# Changing a minibinder against a Spirosoma response regulator

The target is a response regulator from Spirosoma, possibly one domain of it.

Target sequence: MDDFNPPPATNRRTIQRTRILLIDDNPDQCDIIQTVLHDCMPEVDLSIASTGESAFNQLRHCLDAKQVLPRLILLDLYLPLAEDGFRIIEQAKSSDSPYRLVPITLLSQSVRQPDVQRGYDLGANSYIAKPTSYAQWLLYMESLRDYWWHTVTPPPG

Starting binder: EKFFDRINKKKLKRLVKILLKRAEKSGIDIPVKIRENKKEGRYTIRFYYDDKVRLYFYLESED

Computed backbone of the complex, before any changes:
């Protein structure tokens, strides 16, 4: 008896959870951000890369495996130097990059105007000065969610 | 072309209402302001804390 019934093609095979890629070499900050996102965006999966190299390896793997790219990159500017963060933006937003459409939010300890301007010029989509309390982290991430999810994300298919 | 390049005025007004309502609900007094640069066709949404901008969100206008 032949079993010709392949598994039904369901939307579940084409539906992937929304993913955020965090690029940050500080494990304590990664833990804070993971906790905040769990509270305000539990539907999001967080991937973490501690270097630009690891981040681009993860992004390339998404393309090779035909997985959906992260909906958002959270990029700590100092990795450990600001130039490292800016170099990641330059690479991701270059004209030949397959990642140009992935929005990048810069995270920084403070709002130094030259850093804000350079991030903008390189193509970062937003800039956030790191807050000092959990309540502020929650408000900031909820505001980021409203900015991205309400302006540009269609409902999943 | 950028994933978040463009927003029309109707969507921008809706986004602003959502952001203002969230700031009001937070109990944290964070003014939200929008700056328009008509020459560049861009909007910047700014969140202020202690008279300093803490969040910058950038959008480009549709023609």
């Amino acid at each position: 008896m032949d079993d010709f019934n392949p598994p039904p093609a369901t939307n579940r095979r084409t539906i992937q959870r929304t993913r955020i890629l965090l690029i940050d070499d500080n494990p304590d900050q990664c833990d804070i951000i993971q906790t905040v996102l769990h509270d305000c965006m539990p539907e999001v999966d967080l991937s973490i890369a501690s270097t630009g190299e690891s981040a681009f390896n993860q992004l390339r793997h998404c393309l090779d495996a035909k997985q959906v790219l992260p909906r958002l990159i959270l990029l700590d500017l100092y990795l450990p130097l600001a130039e490292d963060g800016f170099r990641i933006i330059e690479q991701a937003k270059s004209s030949d990059s397959p990642y140009r459409l992935v929005p990048i939010t810069l995270l920084s300890q403070s709002v130094r105007q030259p850093d804000v301007q350079r991030g903008y010029d390189l193509g970062a989509n937003s800039y956030i000065a790191k807050p000092t309390s959990y309540a502020q982290w929650l408000l900031y991430m909820e505001s980021l969610r409203d900015y991205w999810w309400h302006t540009v994300t269609p409902p999943p298919g | 072309e950028k994933f978040f390049d463009r927003i029309n005025k109707k969507k921008l007004k809706r986004l602003v209402k959502i952001l203002l309502k969230r700031a009001e609900k937070s109990g944290i007094d964070i003014p939200v302001k929008i700056r328009e640069n008509k020459k560049e066709g861009r909007y910047t949404i700014r969140f202020y804390y202690d008279d300093k901008v803490r969040l910058y969100f950038y959008l480009e206008s549709e023609d």

Every structure and binding outcome here is computed, not measured.

## Tyr56Ile and Phe57Val

Q: Binder Tyr56 pairs backbones with target Tyr127, and Phe57 contacts target residues including Leu144 and Tyr147. Evaluate Tyr56Ile with Phe57Val: better, worse or equivalent?

A: Much worse, by prediction, with no reliable pose. Shrinking both aromatics may strip too much packing from this strand.

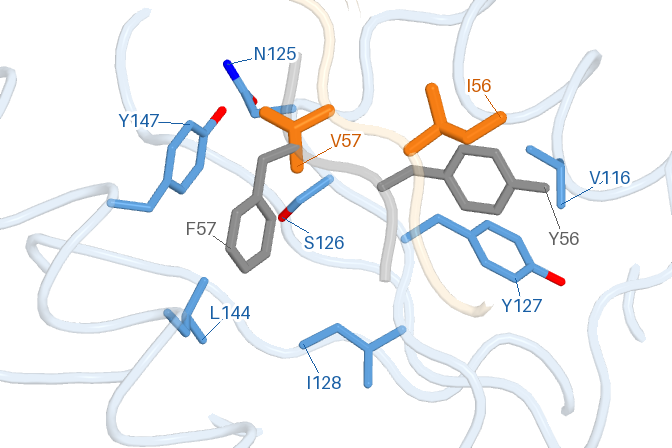
Tyr56Ile and Phe57Val overlaid on the parent's pose near target Tyr127 and Tyr147, with old side chains gray, new ones orange and target residues blue. Dashes in these pictures mark polar contacts in a single prediction; only those that persist from model to model count as bonds in the text.

## Ile30Ser and Val53Met

Q: Binder Ile30 rests on target Leu139, while Val53 grazes target Val111. What happens to affinity with Ile30Ser and Val53Met?

A: Predicted affinity falls sharply, and the binder's placement becomes uncertain. Serine may cover leucine poorly, but either change could be responsible.

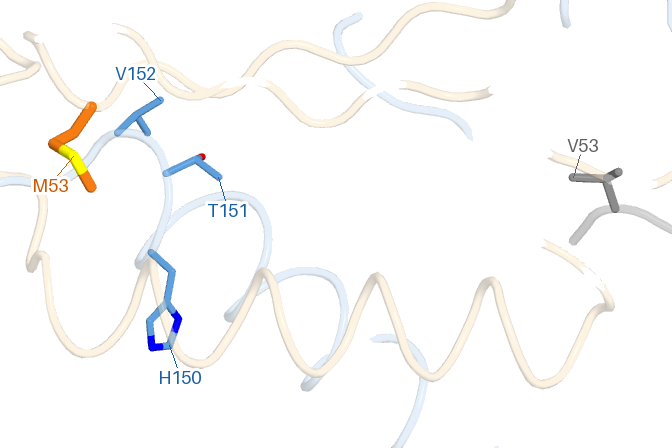
Val53Met overlaid on the parent's pose, with target His150, Thr151 and Val152.

## Ile28Val and Phe47Arg

Q: Binder Ile28 touches target Leu139, and Phe47 touches target Ser143. With Ile28Val and Phe47Arg, would binding remain the same?

A: No, it is predicted to decrease greatly, without a dependable complex. Burying arginine's charge could be costly, though neither change is tested alone.

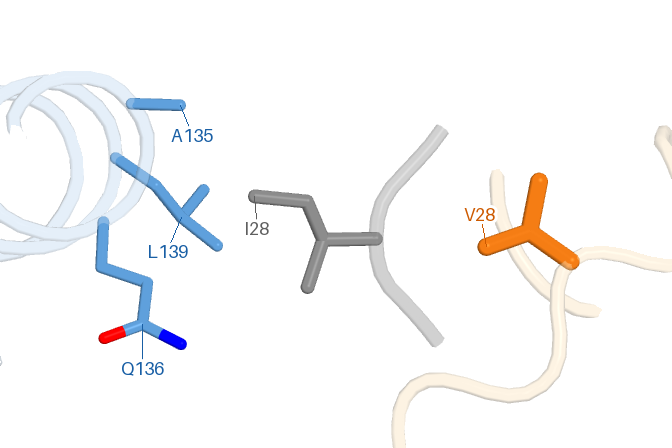
Ile28Val overlaid on the parent's pose, with target Ala135, Gln136 and Leu139.

## Phe3Ile

Q: Binder Phe3, in a loop, lies against target Leu101. Is Phe3Ile better, worse or equivalent?

A: Much worse, with no convincing pose predicted. Isoleucine is also hydrophobic, so the ring's size or shape probably matters.

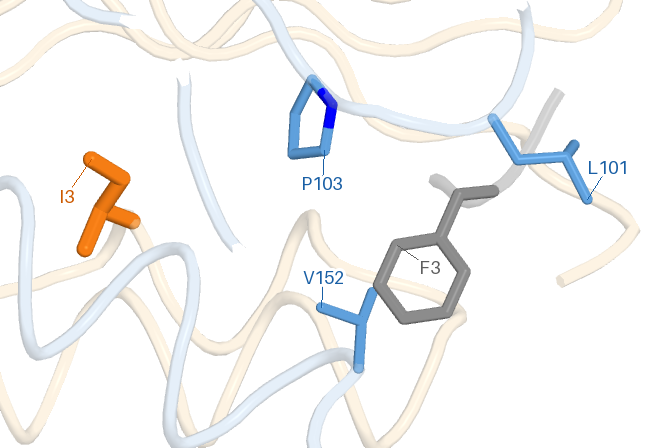
Phe3Ile overlaid on the parent's pose, with target Leu101, Pro103 and Val152.

## Lys2Arg and Leu55Ile

Q: Binder Lys2 brushes target Gly123, and Leu55 contacts target Ile128 and Tyr140. What do Lys2Arg and Leu55Ile do to affinity?

A: Predicted affinity rises, and this variant becomes the parent sequence. Arg2 packs against target Tyr120 and Gly123 and forms a salt bridge with Asp121, while Ile55 keeps leucine's partners. Arginine's reach may help, but the credit cannot be divided.

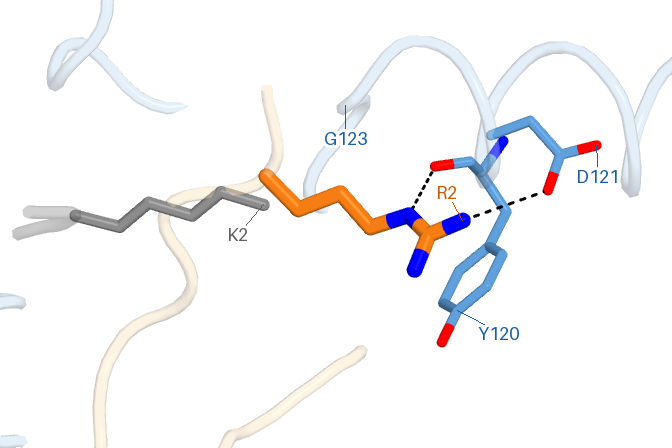
Lys2Arg beside target Tyr120, Asp121 and Gly123, with the old binder overlaid on the new pose.

## Arg6Trp and Leu15Phe

Q: Binder Arg6 hydrogen-bonds to the backbone of target Thr153 and Pro154, and Leu15 meets target Tyr147. Would binding remain the same with Arg6Trp and Leu15Phe?

A: No, the prediction is a steep decrease, with no trustworthy arrangement. Either bulky ring might fit poorly.

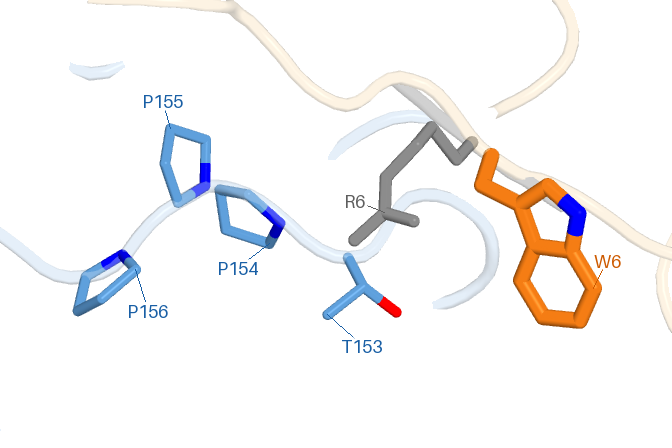
Arg6Trp beside target Thr153 through Pro156.

## Phe57Ile

Q: Binder Phe57 contacts target Ser126, Ser143, Leu144 and Tyr147. Evaluate Phe57Ile: better, worse or equivalent?

A: About equivalent in prediction, and the parent stays. Ile57 keeps only target Tyr147. The ring thus seems dispensable here, so the earlier loss may reflect valine's smaller size, Tyr56Ile, or both.

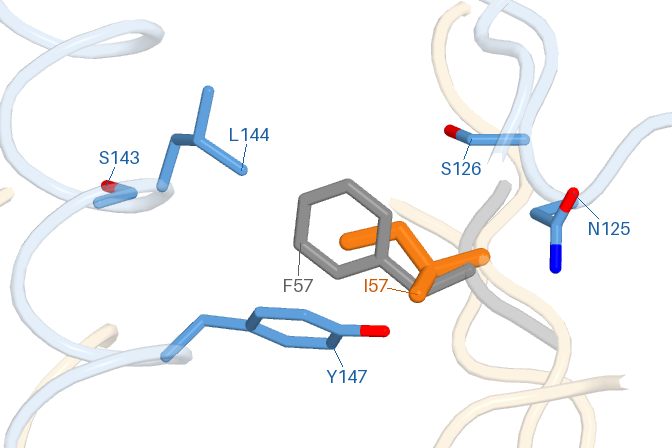
Phe57Ile with target Ser126, Ser143, Leu144 and Tyr147.

## Asp5Ser

Q: Binder Asp5 hydrogen-bonds to target Tyr147 and touches Val152. How does affinity respond to Asp5Ser?

A: Predicted affinity rises greatly, giving a new parent sequence. Ser5 keeps target Val152 but loses the hydrogen bond, and binder Leu15, Ser26 and Ile30 gain packing. A small, neutral residue may be easier to bury than a carboxylate.

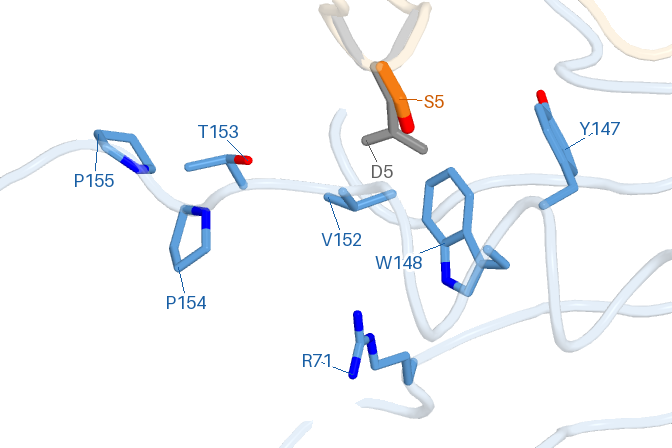
Asp5Ser with target Tyr147, Trp148 and Val152.

## Leu59Val

Q: Binder Leu59, on a strand, leans on target Tyr147. If Leu59Val were the only difference, would binding remain the same?

A: No, it is expected to decrease greatly. Val59 still touches target Tyr147, but binder Tyr49 loses its hydrogen bond to target Gln136, and packing on target Leu139 and Tyr140 thins. The shorter side chain may shift how the binder sits.

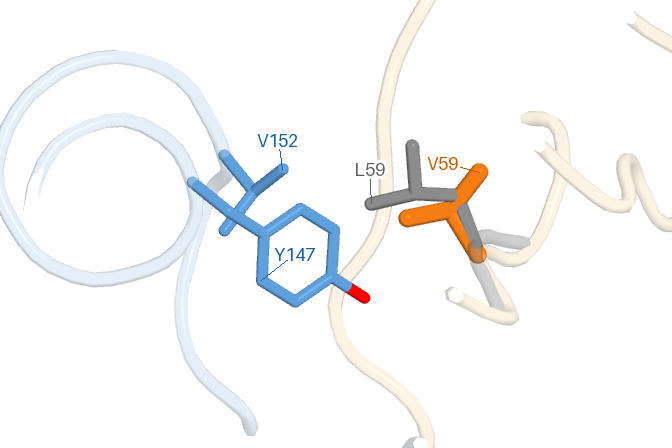
Leu59Val with target Tyr147 and Val152.

## Arg54Val

Q: Binder Arg54 pairs backbones with target Ala129 and contacts Tyr140. Is Arg54Val better, worse or equivalent?

A: Better, by prediction, and it joins the parent sequence. Val54 keeps both interactions, while binder Ala23 and Val32 replace Ile30 against target Leu139. Valine's preference for strands may steady the pairing.

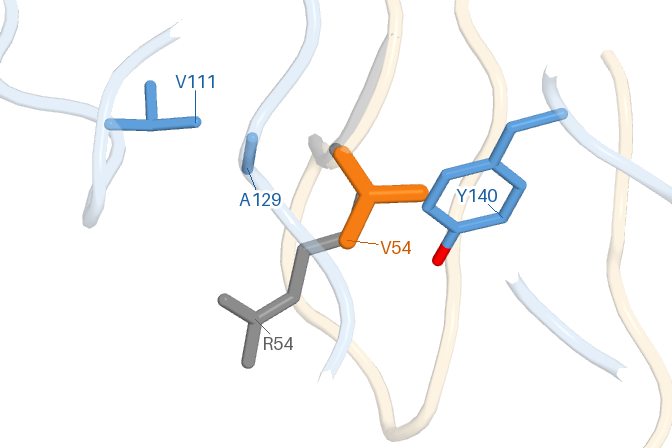
Arg54Val with target Val111, Ala129 and Tyr140.

## Leu15Tyr

Q: Binder Leu15, in the helix, meets target Asp146, Tyr147 and His150. What happens to affinity with Leu15Tyr?

A: Modelled affinity falls sharply. Tyr15 gains a hydrogen bond to the backbone of target Ser143, but binder Ile18, Ser26 and Val32 lose contacts. A ring may displace the helix, which would also fit the variant containing Leu15Phe.

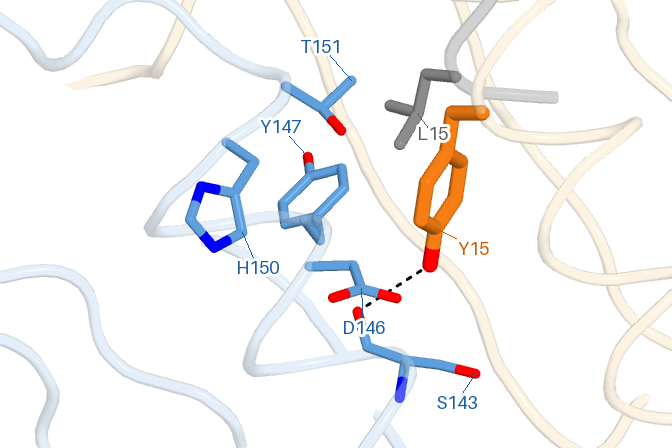
Leu15Tyr with target Ser143, Asp146, Tyr147 and His150.

## Lys11Gln

Q: Binder Lys11 has no lasting contact with the target. Would binding remain the same with Lys11Gln?

A: Yes, it is predicted to stay about the same, and the parent is kept. Gln11 also finds no regular partner, so this charge probably contributes little.

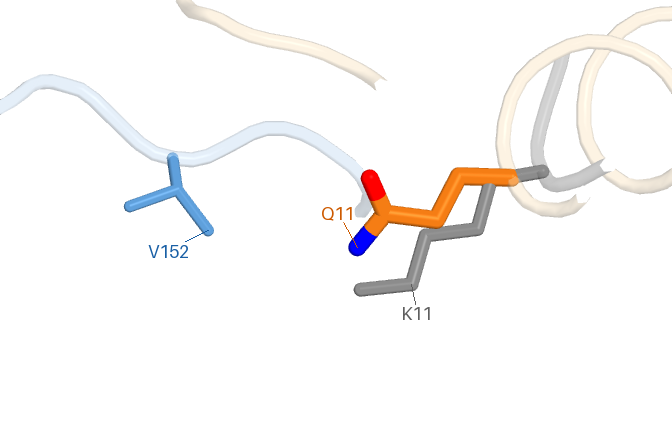
Lys11Gln with target Val152.

## Arg22Val

Q: Binder Arg22 touches target Leu139 and forms salt bridges with Glu142 and Asp146. Evaluate Arg22Val: better, worse or equivalent?

A: Worse, by prediction. Val22 only packs against target Glu142, and nearby contacts with Leu139 fade. This acidic patch probably suits a long, positive side chain.

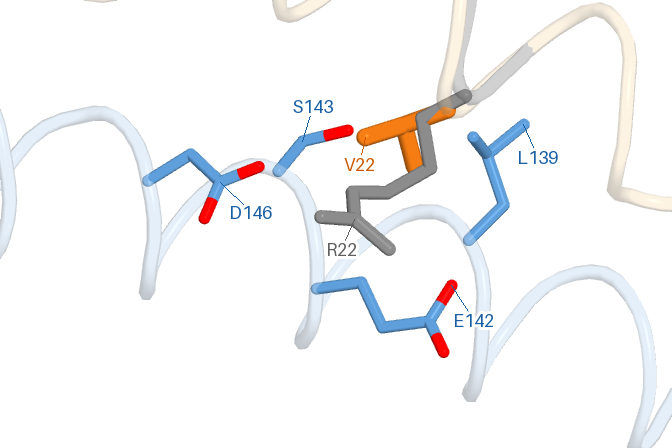
Arg22Val with target Leu139, Glu142 and Asp146.

## Ser26Lys and Tyr58Phe

Q: Binder Ser26 touches target Leu139, while Tyr58 contacts target Tyr120 and bonds through its backbone to Asn125 and Tyr147. What do Ser26Lys and Tyr58Phe do to affinity?

A: Predicted affinity drops steeply. Phe58 keeps tyrosine's contacts and Lys26 adds a salt bridge to target Glu142, yet binder Arg22 and Ala23 leave target Leu139. Lysine may crowd them, though the lost hydroxyl could also matter.

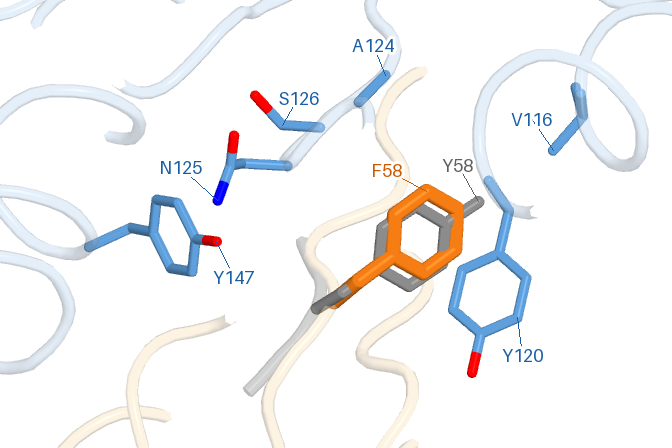
Tyr58Phe with target Tyr120, Asn125, Ser126 and Tyr147.

## Ser26Lys and Phe57Ile

Q: The parent's Ser26 still meets target Leu139, and its Phe57 spans target Ser126, Ser143, Leu144 and Tyr147. Would binding remain the same with Ser26Lys and Phe57Ile?

A: No, computed binding decreases greatly. Lys26 again bridges to target Glu142, but binder Arg22 now lies near the like charge of target Arg145. Ile57 keeps only target Ser126 and Tyr147. Since Phe57Ile was tolerated in an earlier parent, suspicion falls on Lys26, although it is never tested alone.

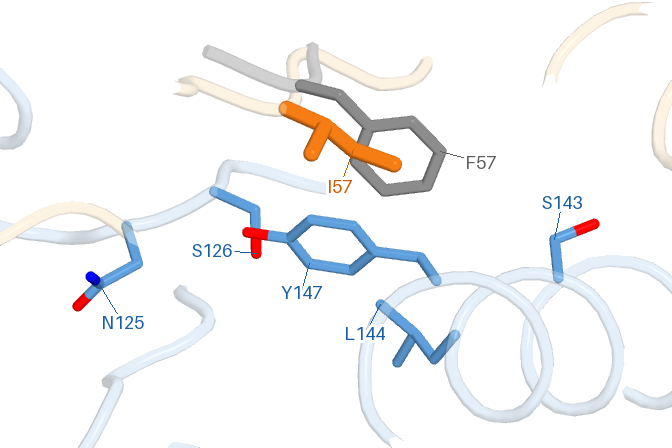
Phe57Ile with target Ser126, Leu144 and Tyr147.

## Ile28Leu

Q: Binder Ile28 contacts target Ala135, Gln136 and Leu139. Is Ile28Leu better, worse or equivalent?

A: About equivalent in prediction, so the parent stands. Leu28 loses target Leu139, and binder Tyr49 loses its bond to target Gln136. Similar hydrophobic bulk may suffice here.

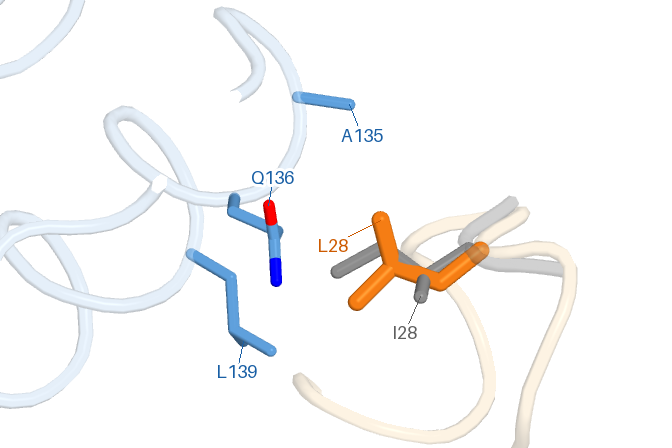
Ile28Leu with target Ala135, Gln136 and Leu139.

## What this target wants

The best design carries Lys2Arg, Asp5Ser, Arg54Val and Leu55Ile. It is predicted to bind far better than the start, with a confidently modelled interface.

Final binder: ERFFSRINKKKLKRLVKILLKRAEKSGIDIPVKIRENKKEGRYTIRFYYDDKVVIYFYLESED

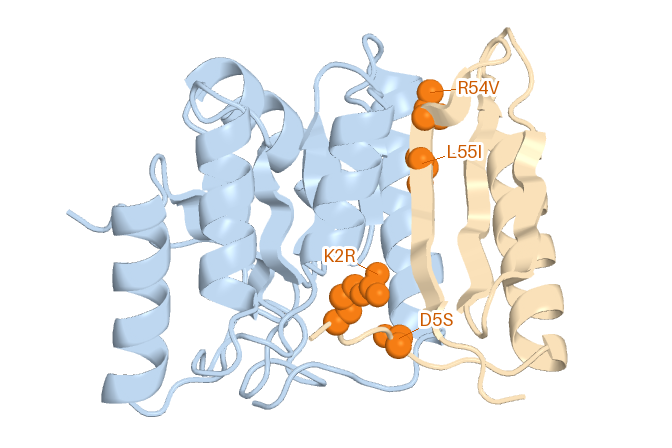
The final complex, with the target pale blue, the binder pale orange and changed side chains as orange spheres.

The predictions favor a binder strand, residues 54 to 59, that pairs with target Asn125, Tyr127 and Ala129 and carries hydrophobic or aromatic side chains. Valine suits position 54, position 57 can tolerate isoleucine, and position 59 prefers leucine to valine.

In the binder's helix, they favor Leu15 against target Tyr147 and Arg22 facing target Glu142 and Asp146. Small Ala23 and Ser26, with hydrophobic Ile28 and Val32, cover target Leu139. Near the binder's N-terminus, the favored design has aromatic Phe3 on target Leu101, a small neutral Ser5, and Arg2 beside target Asp121, though that arginine is never tested separately.

The predictions argue against isoleucine at binder position 3, aspartate at 5, tyrosine at 15, valine at 22 and, less certainly, lysine at 26. An added hydrogen bond or salt bridge does not ensure better predicted binding when the surrounding packing suffers.